# Variants of a minibinder against a DUF6382 domain-containing protein

## The starting design and its site

The starting design is a helical minibinder of 63 residues that rests its first two helices against the target, a DUF6382 domain-containing protein from Mogibacterium. All structures and binding outcomes described here are computed rather than measured.

Target sequence: MEERLSRRIVGHSIPEYMIEILIQDYAGTFLRMVVSRNAGVYDLSYEQNGYRRCMAQRLPSPEKFRLLELLYDINEENENHLIPAERYMLEPELIYWKDHRIGRKTVRLLFYPDVKGEPFLRKWLILIEKILNPGVPEEKGLLEQMRYLLQKSNDPEKLRDLIQAARIRCEGSAEE

Starting design: SVEKDKAIARILIEYADEMPDEITEDEIELFQKKQRKFSKIPELRDYAMILKRLLEEVVEERQ

Predicted starting complex, target first:
Amino acid sequence: MEERLSRRIVGHSIPEYMIEILIQDYAGTFLRMVVSRNAGVYDLSYEQNGYRRCMAQRLPSPEKFRLLELLYDINEENENHLIPAERYMLEPELIYWKDHRIGRKTVRLLFYPDVKGEPFLRKWLILIEKILNPGVPEEKGLLEQMRYLLQKSNDPEKLRDLIQAARIRCEGSAEE
Amino acid sequence: SVEKDKAIARILIEYADEMPDEITEDEIELFQKKQRKFSKIPELRDYAMILKRLLEEVVEERQ
């Protein structure tokens, strides 16, 4: 049985300017969306085009780290296209990929409005805790470094640098 | 591309003109940043001037 990706929302939960940017796929960060409007209720339909749910918790450690770095970069691209993080949900279940590859051309999010308006850092941290496995030494190490960093700073760019350093170290060890 | 930027500029102008009360404080900052980028593109200069004026009106009415 084929699943259809669709959601129903109250029309005021997304500003109209943002819907147009999403429909035209200007940012390239979300699954392509088609909107059907019916009296203040919007039906959002998504085209997968070879994208499938990315089971991020099952990825090898360097791929998990690459995905987490990519989500930061996706948020920056979204802001550059006037889609601030406060407007969309960021959850593991909403991450899609194709070709089993973690990259800007192969990962997209399913857009769903965040009516609570939570900031990027908060949603990203929750997602990191869901994806990383403390039973894996490299992932445990990153979780510990992250918690220490957050006692001293709320700068998401510093966290991205920390994740990148962990990935490079993990990949560098494999090459030796 | 210039054509994508022109389309986005038109979208923002229509929204700021028709829905000024819906623009959040964070969106004002994002729109102003985008307006400044548009002002540096000759093909978008007129759009950037219109957008600048509309955003100034939004800010003034909230004070």

On helix 1 of the binder, K4 and I8 lie against target Y26, and K4 also hydrogen bonds to target H81. Further along, I11 meets target Y17 and E20, L12 meets target L82, and Y15 covers target P15 and Y17.

On helix 2, E27 lies against target Y17, hydrogen bonds to it and forms a salt bridge with target R87, while D26 sits near the like charge of target E86. Binder L30 touches target L82 and P84, and F31 touches target Y17 and L82. Binder K34 runs along target L82 and hydrogen bonds to the backbone of target N80, a residue that also bonds to binder K37. All mutations are in the binder.

## Contacts around target Y17, Y26 and L82

Together, K4F and K34S leave the predicted hold on the target far looser than that of the starting design. Neither phenylalanine nor the short serine is likely to reproduce the lysines' hydrogen bonds to target H81 and N80. The variant has no reliable bound structure, however, and the two effects cannot be separated.

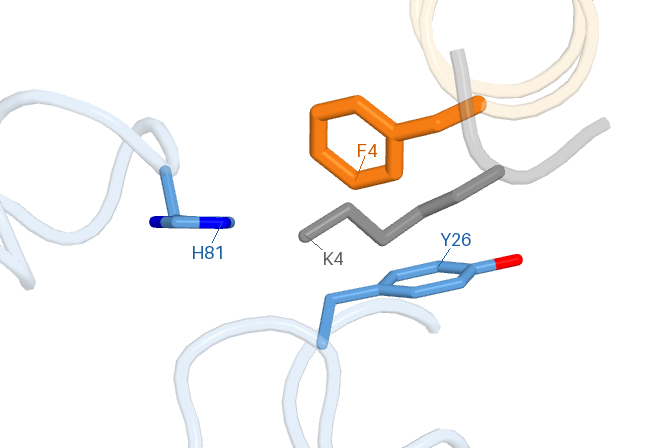
K4F beside target Y26 and H81, with the old side chain in gray, the new one in orange and target residues in blue. These views use one predicted model apiece and draw its polar contacts as dashes; the text follows the consensus of the predictions, so the two can differ.

Adding F31Y to the starting design is expected to make binding weaker. The ring still touches target Y17 and L82 and gains a hydrogen bond to Y17. New contacts also appear elsewhere, although binder K37 loses its bond to target N80. One possible explanation is that removing water from the added hydroxyl costs more than its hydrogen bond returns.

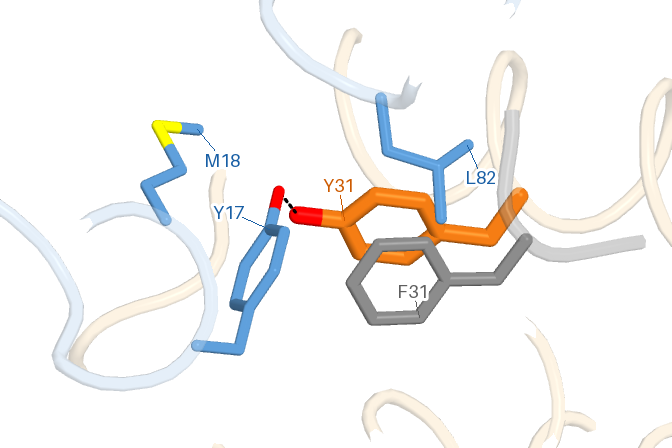
F31Y with target Y17, M18 and L82.

Predicted affinity following K34M turns out lower than that of the starting design. Methionine keeps a long chain that could lie along target L82, but it cannot donate the lysine's hydrogen bond to the backbone of target N80. This suggests that the amino group matters, though the variant cannot be placed with confidence.

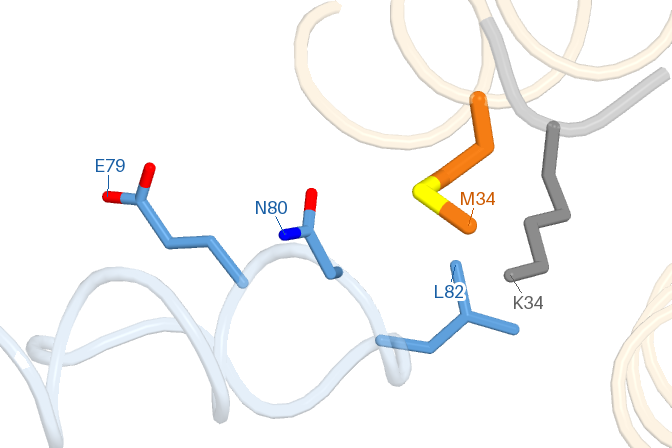
K34M with target E79, N80 and L82.

The pair L12H and L30Y leaves the modelled hold far looser than at the start. Both leucines originally touch target L82, and L30 also reaches target P84. A polar histidine and a bulky tyrosine may suit this nonpolar patch poorly, but no dependable structure emerges and neither mutation can be singled out.

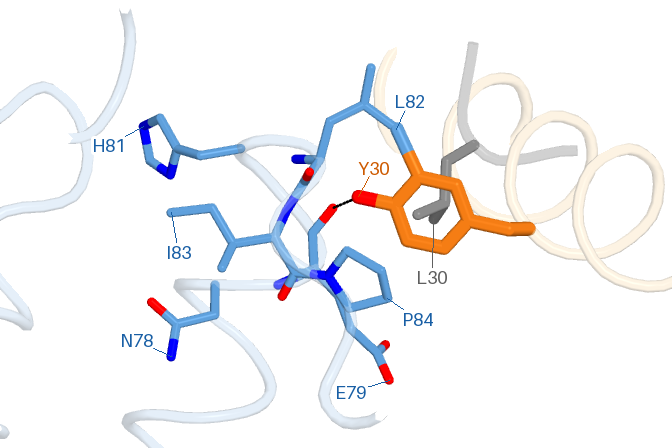
L30Y with nearby target residues, including H81, L82 and P84.

Introducing F31R into the starting design is predicted to weaken binding greatly. The phenylalanine lies against target Y17 and L82, so arginine would put a charge between an aromatic ring and an aliphatic side chain. Its placement is uncertain, but this result and that of F31Y both suggest a preference for a wholly nonpolar group.

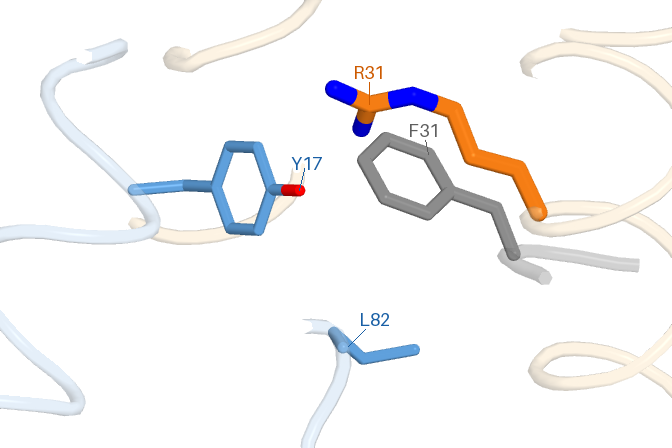
F31R laid onto the earlier design's pose, with target Y17 and L82.

Computed affinity after K4R and I8K is far lower than that of the starting design. Arginine keeps the charge at position 4, whereas lysine replaces a hydrophobic contact with target Y26 by another positive charge one turn along the helix. Lost packing or repulsion could be responsible, but there is no trustworthy pose to distinguish them.

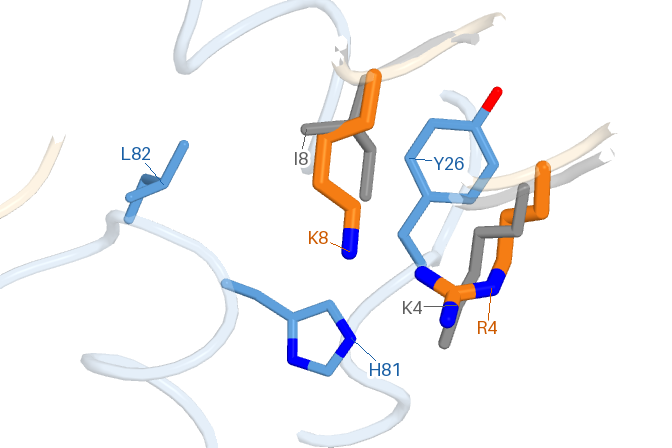
K4R and I8K laid onto the earlier design's pose, with target Y26, H81 and L82.

A7G leaves the predicted hold far tighter than that of the starting design. Alanine and glycine alike only graze target Y26, and the contact changes lie elsewhere. Binder I11 now reaches target Y26 and L12 reaches target Y17, while L30 leaves target P84 and K37 loses its bond to target N80. Removing the methyl group may let helix 1 settle against the two tyrosines, despite glycine's usual cost to helix stability. A7G is carried forward in the best design so far.

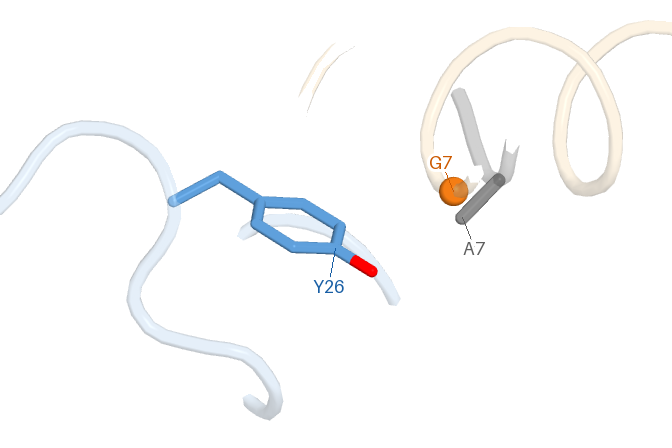
A7G beside target Y26.

## Helix 1 and its neighbours

Adding K4E and I8V to the A7G design is expected to make binding much weaker. Both new residues still touch target Y26, and binder K34 gains a hydrogen bond to target N80, but the bond from K4 to the backbone of target Y26 is gone. Glutamate cannot replace lysine as a donor, and valine offers less surface than isoleucine, so either may contribute.

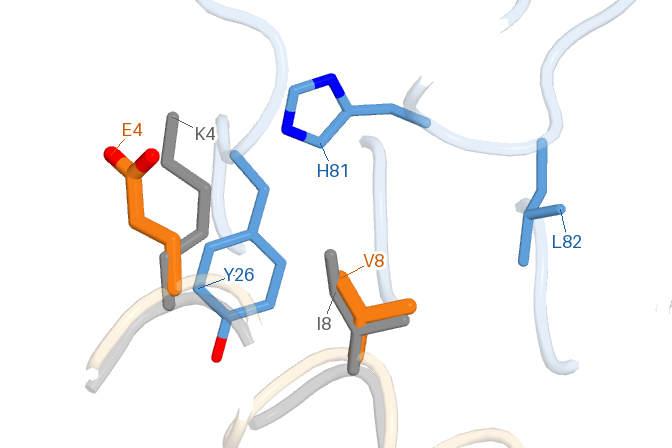
K4E and I8V with target Y26, H81 and L82.

Predicted affinity following K4Y and I8A falls far below that of the best design so far. Both original residues lie against target Y26, with the lysine also bonding to its backbone. Losing that amino group and most of the isoleucine side chain plausibly undermines this end of the interface, although the bound arrangement is unresolved.

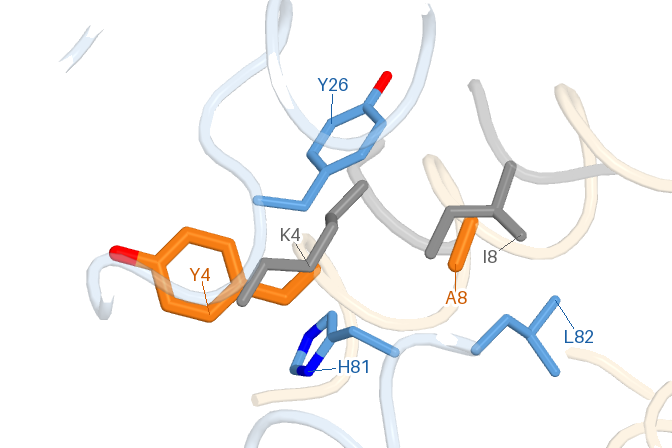
K4Y and I8A with target Y26, H81 and L82.

Combining I8L with E27L leaves the computed hold far looser than that of the A7G design. Binder L8 touches target I21 and L82 in place of Y26. On helix 2, L27 still lies against target Y17 but has neither the hydrogen bond to it nor the salt bridge with target R87. Added packing by binder L30 apparently does not make up for these losses, whose separate costs are unknown.

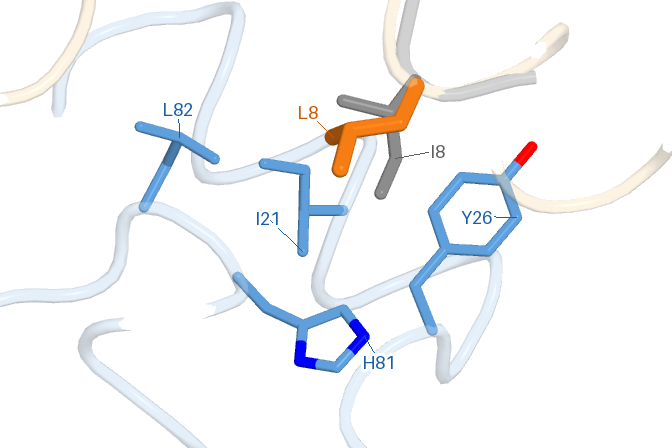
I8L with target I21, Y26, H81 and L82.

Adding L12S to the best design so far is predicted to make binding far weaker. The leucine spans target Y17 and L82, and a small polar serine probably leaves that hydrophobic space unfilled. This inference rests on the old contacts, since the variant is not reliably positioned.

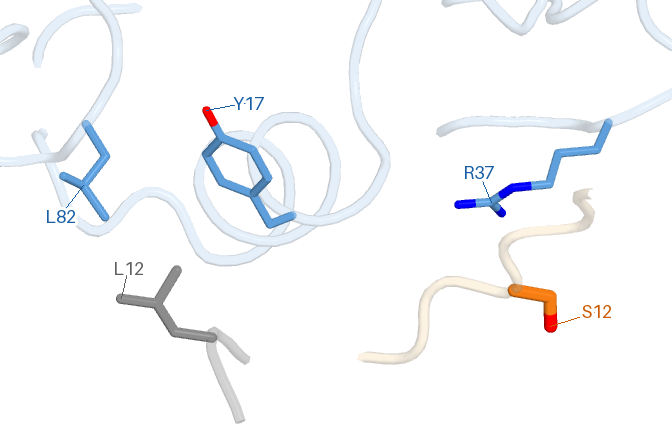
L12S laid onto the earlier design's pose, with target Y17, R37 and L82.

## The periphery and the patch around target Y26

Modelled affinity following I23L and Y47E turns out higher than with A7G alone. Binder position 23 lies in a loop and position 47 in helix 3, and neither keeps a steady contact with the target before or after. Binder Y15 gains packing against target P15, which may reflect an indirect adjustment, but the contacts do not otherwise explain the result. Both mutations are carried forward, with neither credited individually.

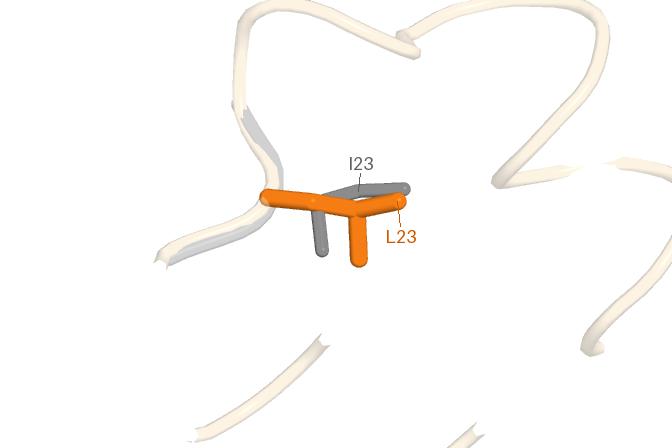
I23L, with no target residue close enough to be drawn.

G7K with E25D leaves the predicted hold far looser than that of the best design so far, which now carries A7G, I23L and Y47E. The lysine only brushes target Y26, and position 25 still makes no lasting target contact. Binder E27 loses its packing and hydrogen bond with target Y17, while helix 2 gains contacts with target N80 and P84. A larger residue at position 7 may shift how the binder sits, consistent with A7G, but E25D could also contribute.

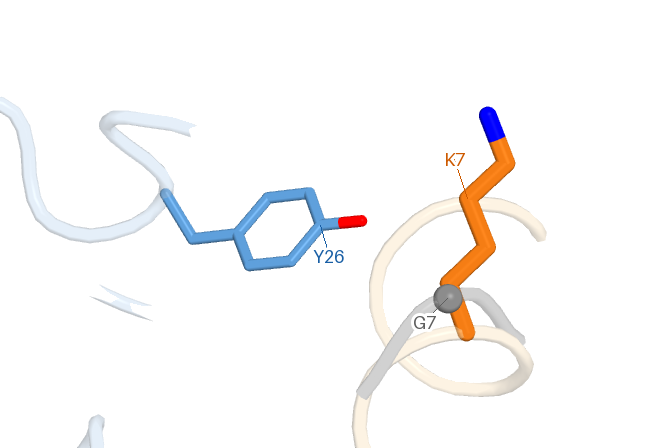
G7K beside target Y26.

Adding I8Y to the best design so far is expected to weaken binding greatly. Where isoleucine touches target Y26, tyrosine reaches target I21, Y26 and H81 and forms hydrogen bonds with the last two. Meanwhile, binder K4 loses a bond to target H81 and Y15 loses contact with target E16. The large ring may disturb the fit of helix 1, as its own contacts do not explain the decline.

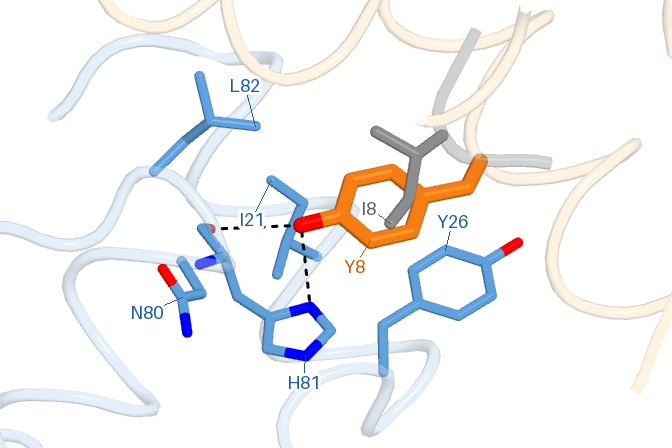
I8Y with nearby target residues, including I21, Y26 and H81.

Computed affinity after I8G is far lower than that of the best design so far. The side chain that meets target Y26 disappears, and consecutive glycines at positions 7 and 8 may loosen the helix. No convincing bound structure is obtained. Together with I8Y, this suggests that position 8 needs a side chain of closely matched size.

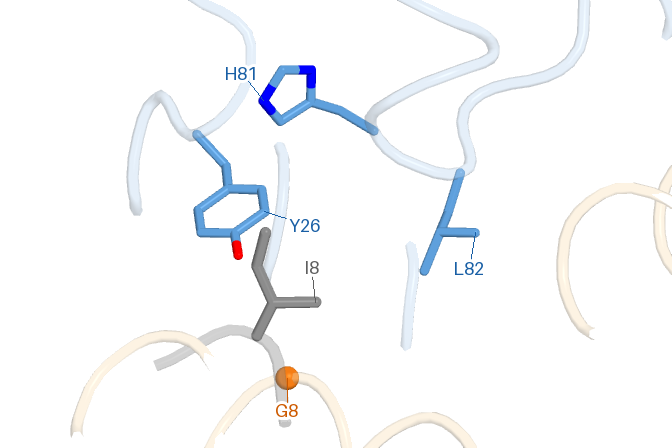
I8G with target Y26, H81 and L82.

## Helix 2 near target P84

L30R leaves the predicted hold tighter than that of the best design so far. The leucine lies against target L82, whereas the arginine lies against target P84. Elsewhere, binder K4 loses a bond to target H81 and L12 loses contact with target Y17. Arginine may preserve some packing while bringing positive charge near target E79 and E86, but no salt bridge is seen, so this explanation is tentative. L30R is retained.

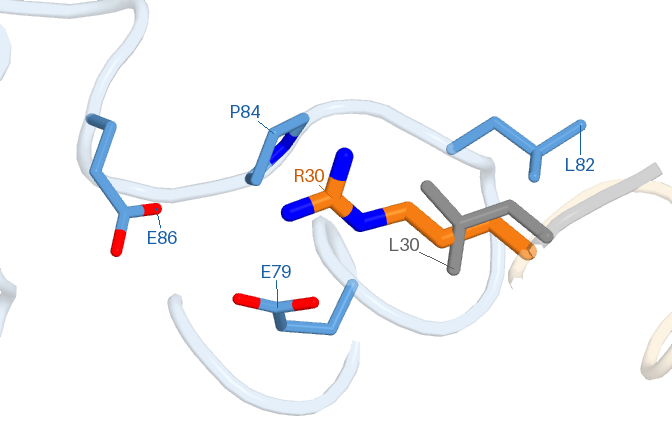
L30R with target E79, L82, P84 and E86.

## The interface as a whole

The best design overall carries A7G, I23L, L30R and Y47E. It is predicted to bind far more tightly than the starting design, and its interface is modelled with confidence.

Final design: SVEKDKGIARILIEYADEMPDELTEDEIERFQKKQRKFSKIPELRDEAMILKRLLEEVVEERQ

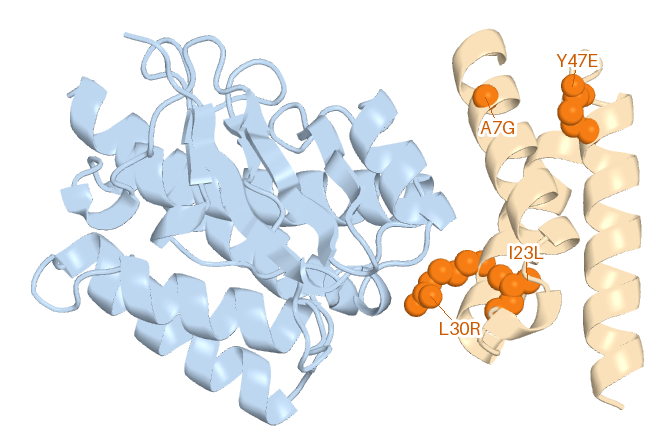
The whole final complex, with the target in pale blue, the binder in pale orange and side chains that differ from the start as orange spheres.

The predictions favor a binder whose first helix fits closely against target Y17 and Y26. Glycine is preferred at position 7, and isoleucine at position 8, where both tyrosine and glycine fare badly. Binder K4 bonds to the backbone of target Y26, although its replacements are only examined alongside other mutations. Binder I11 and Y15, neither of which is varied, cover the surface around target Y17. Nonpolar L12 and F31 are favored against target L82 and Y17, respectively.

On helix 2, the favored arrangement surrounds this hydrophobic centre with charged side chains: E27 pairs with target Y17 and R87, R30 lies on target P84, and K34 hydrogen bonds to target N80. The predictions argue against adding polarity at binder positions 12 and 31, greatly changing the size of position 8 or removing the donor at position 34. Less directly, they also argue against bulk at position 7 and against giving up the polar contacts of K4 and E27. Additional contacts alone do not ensure tighter predicted binding to this target.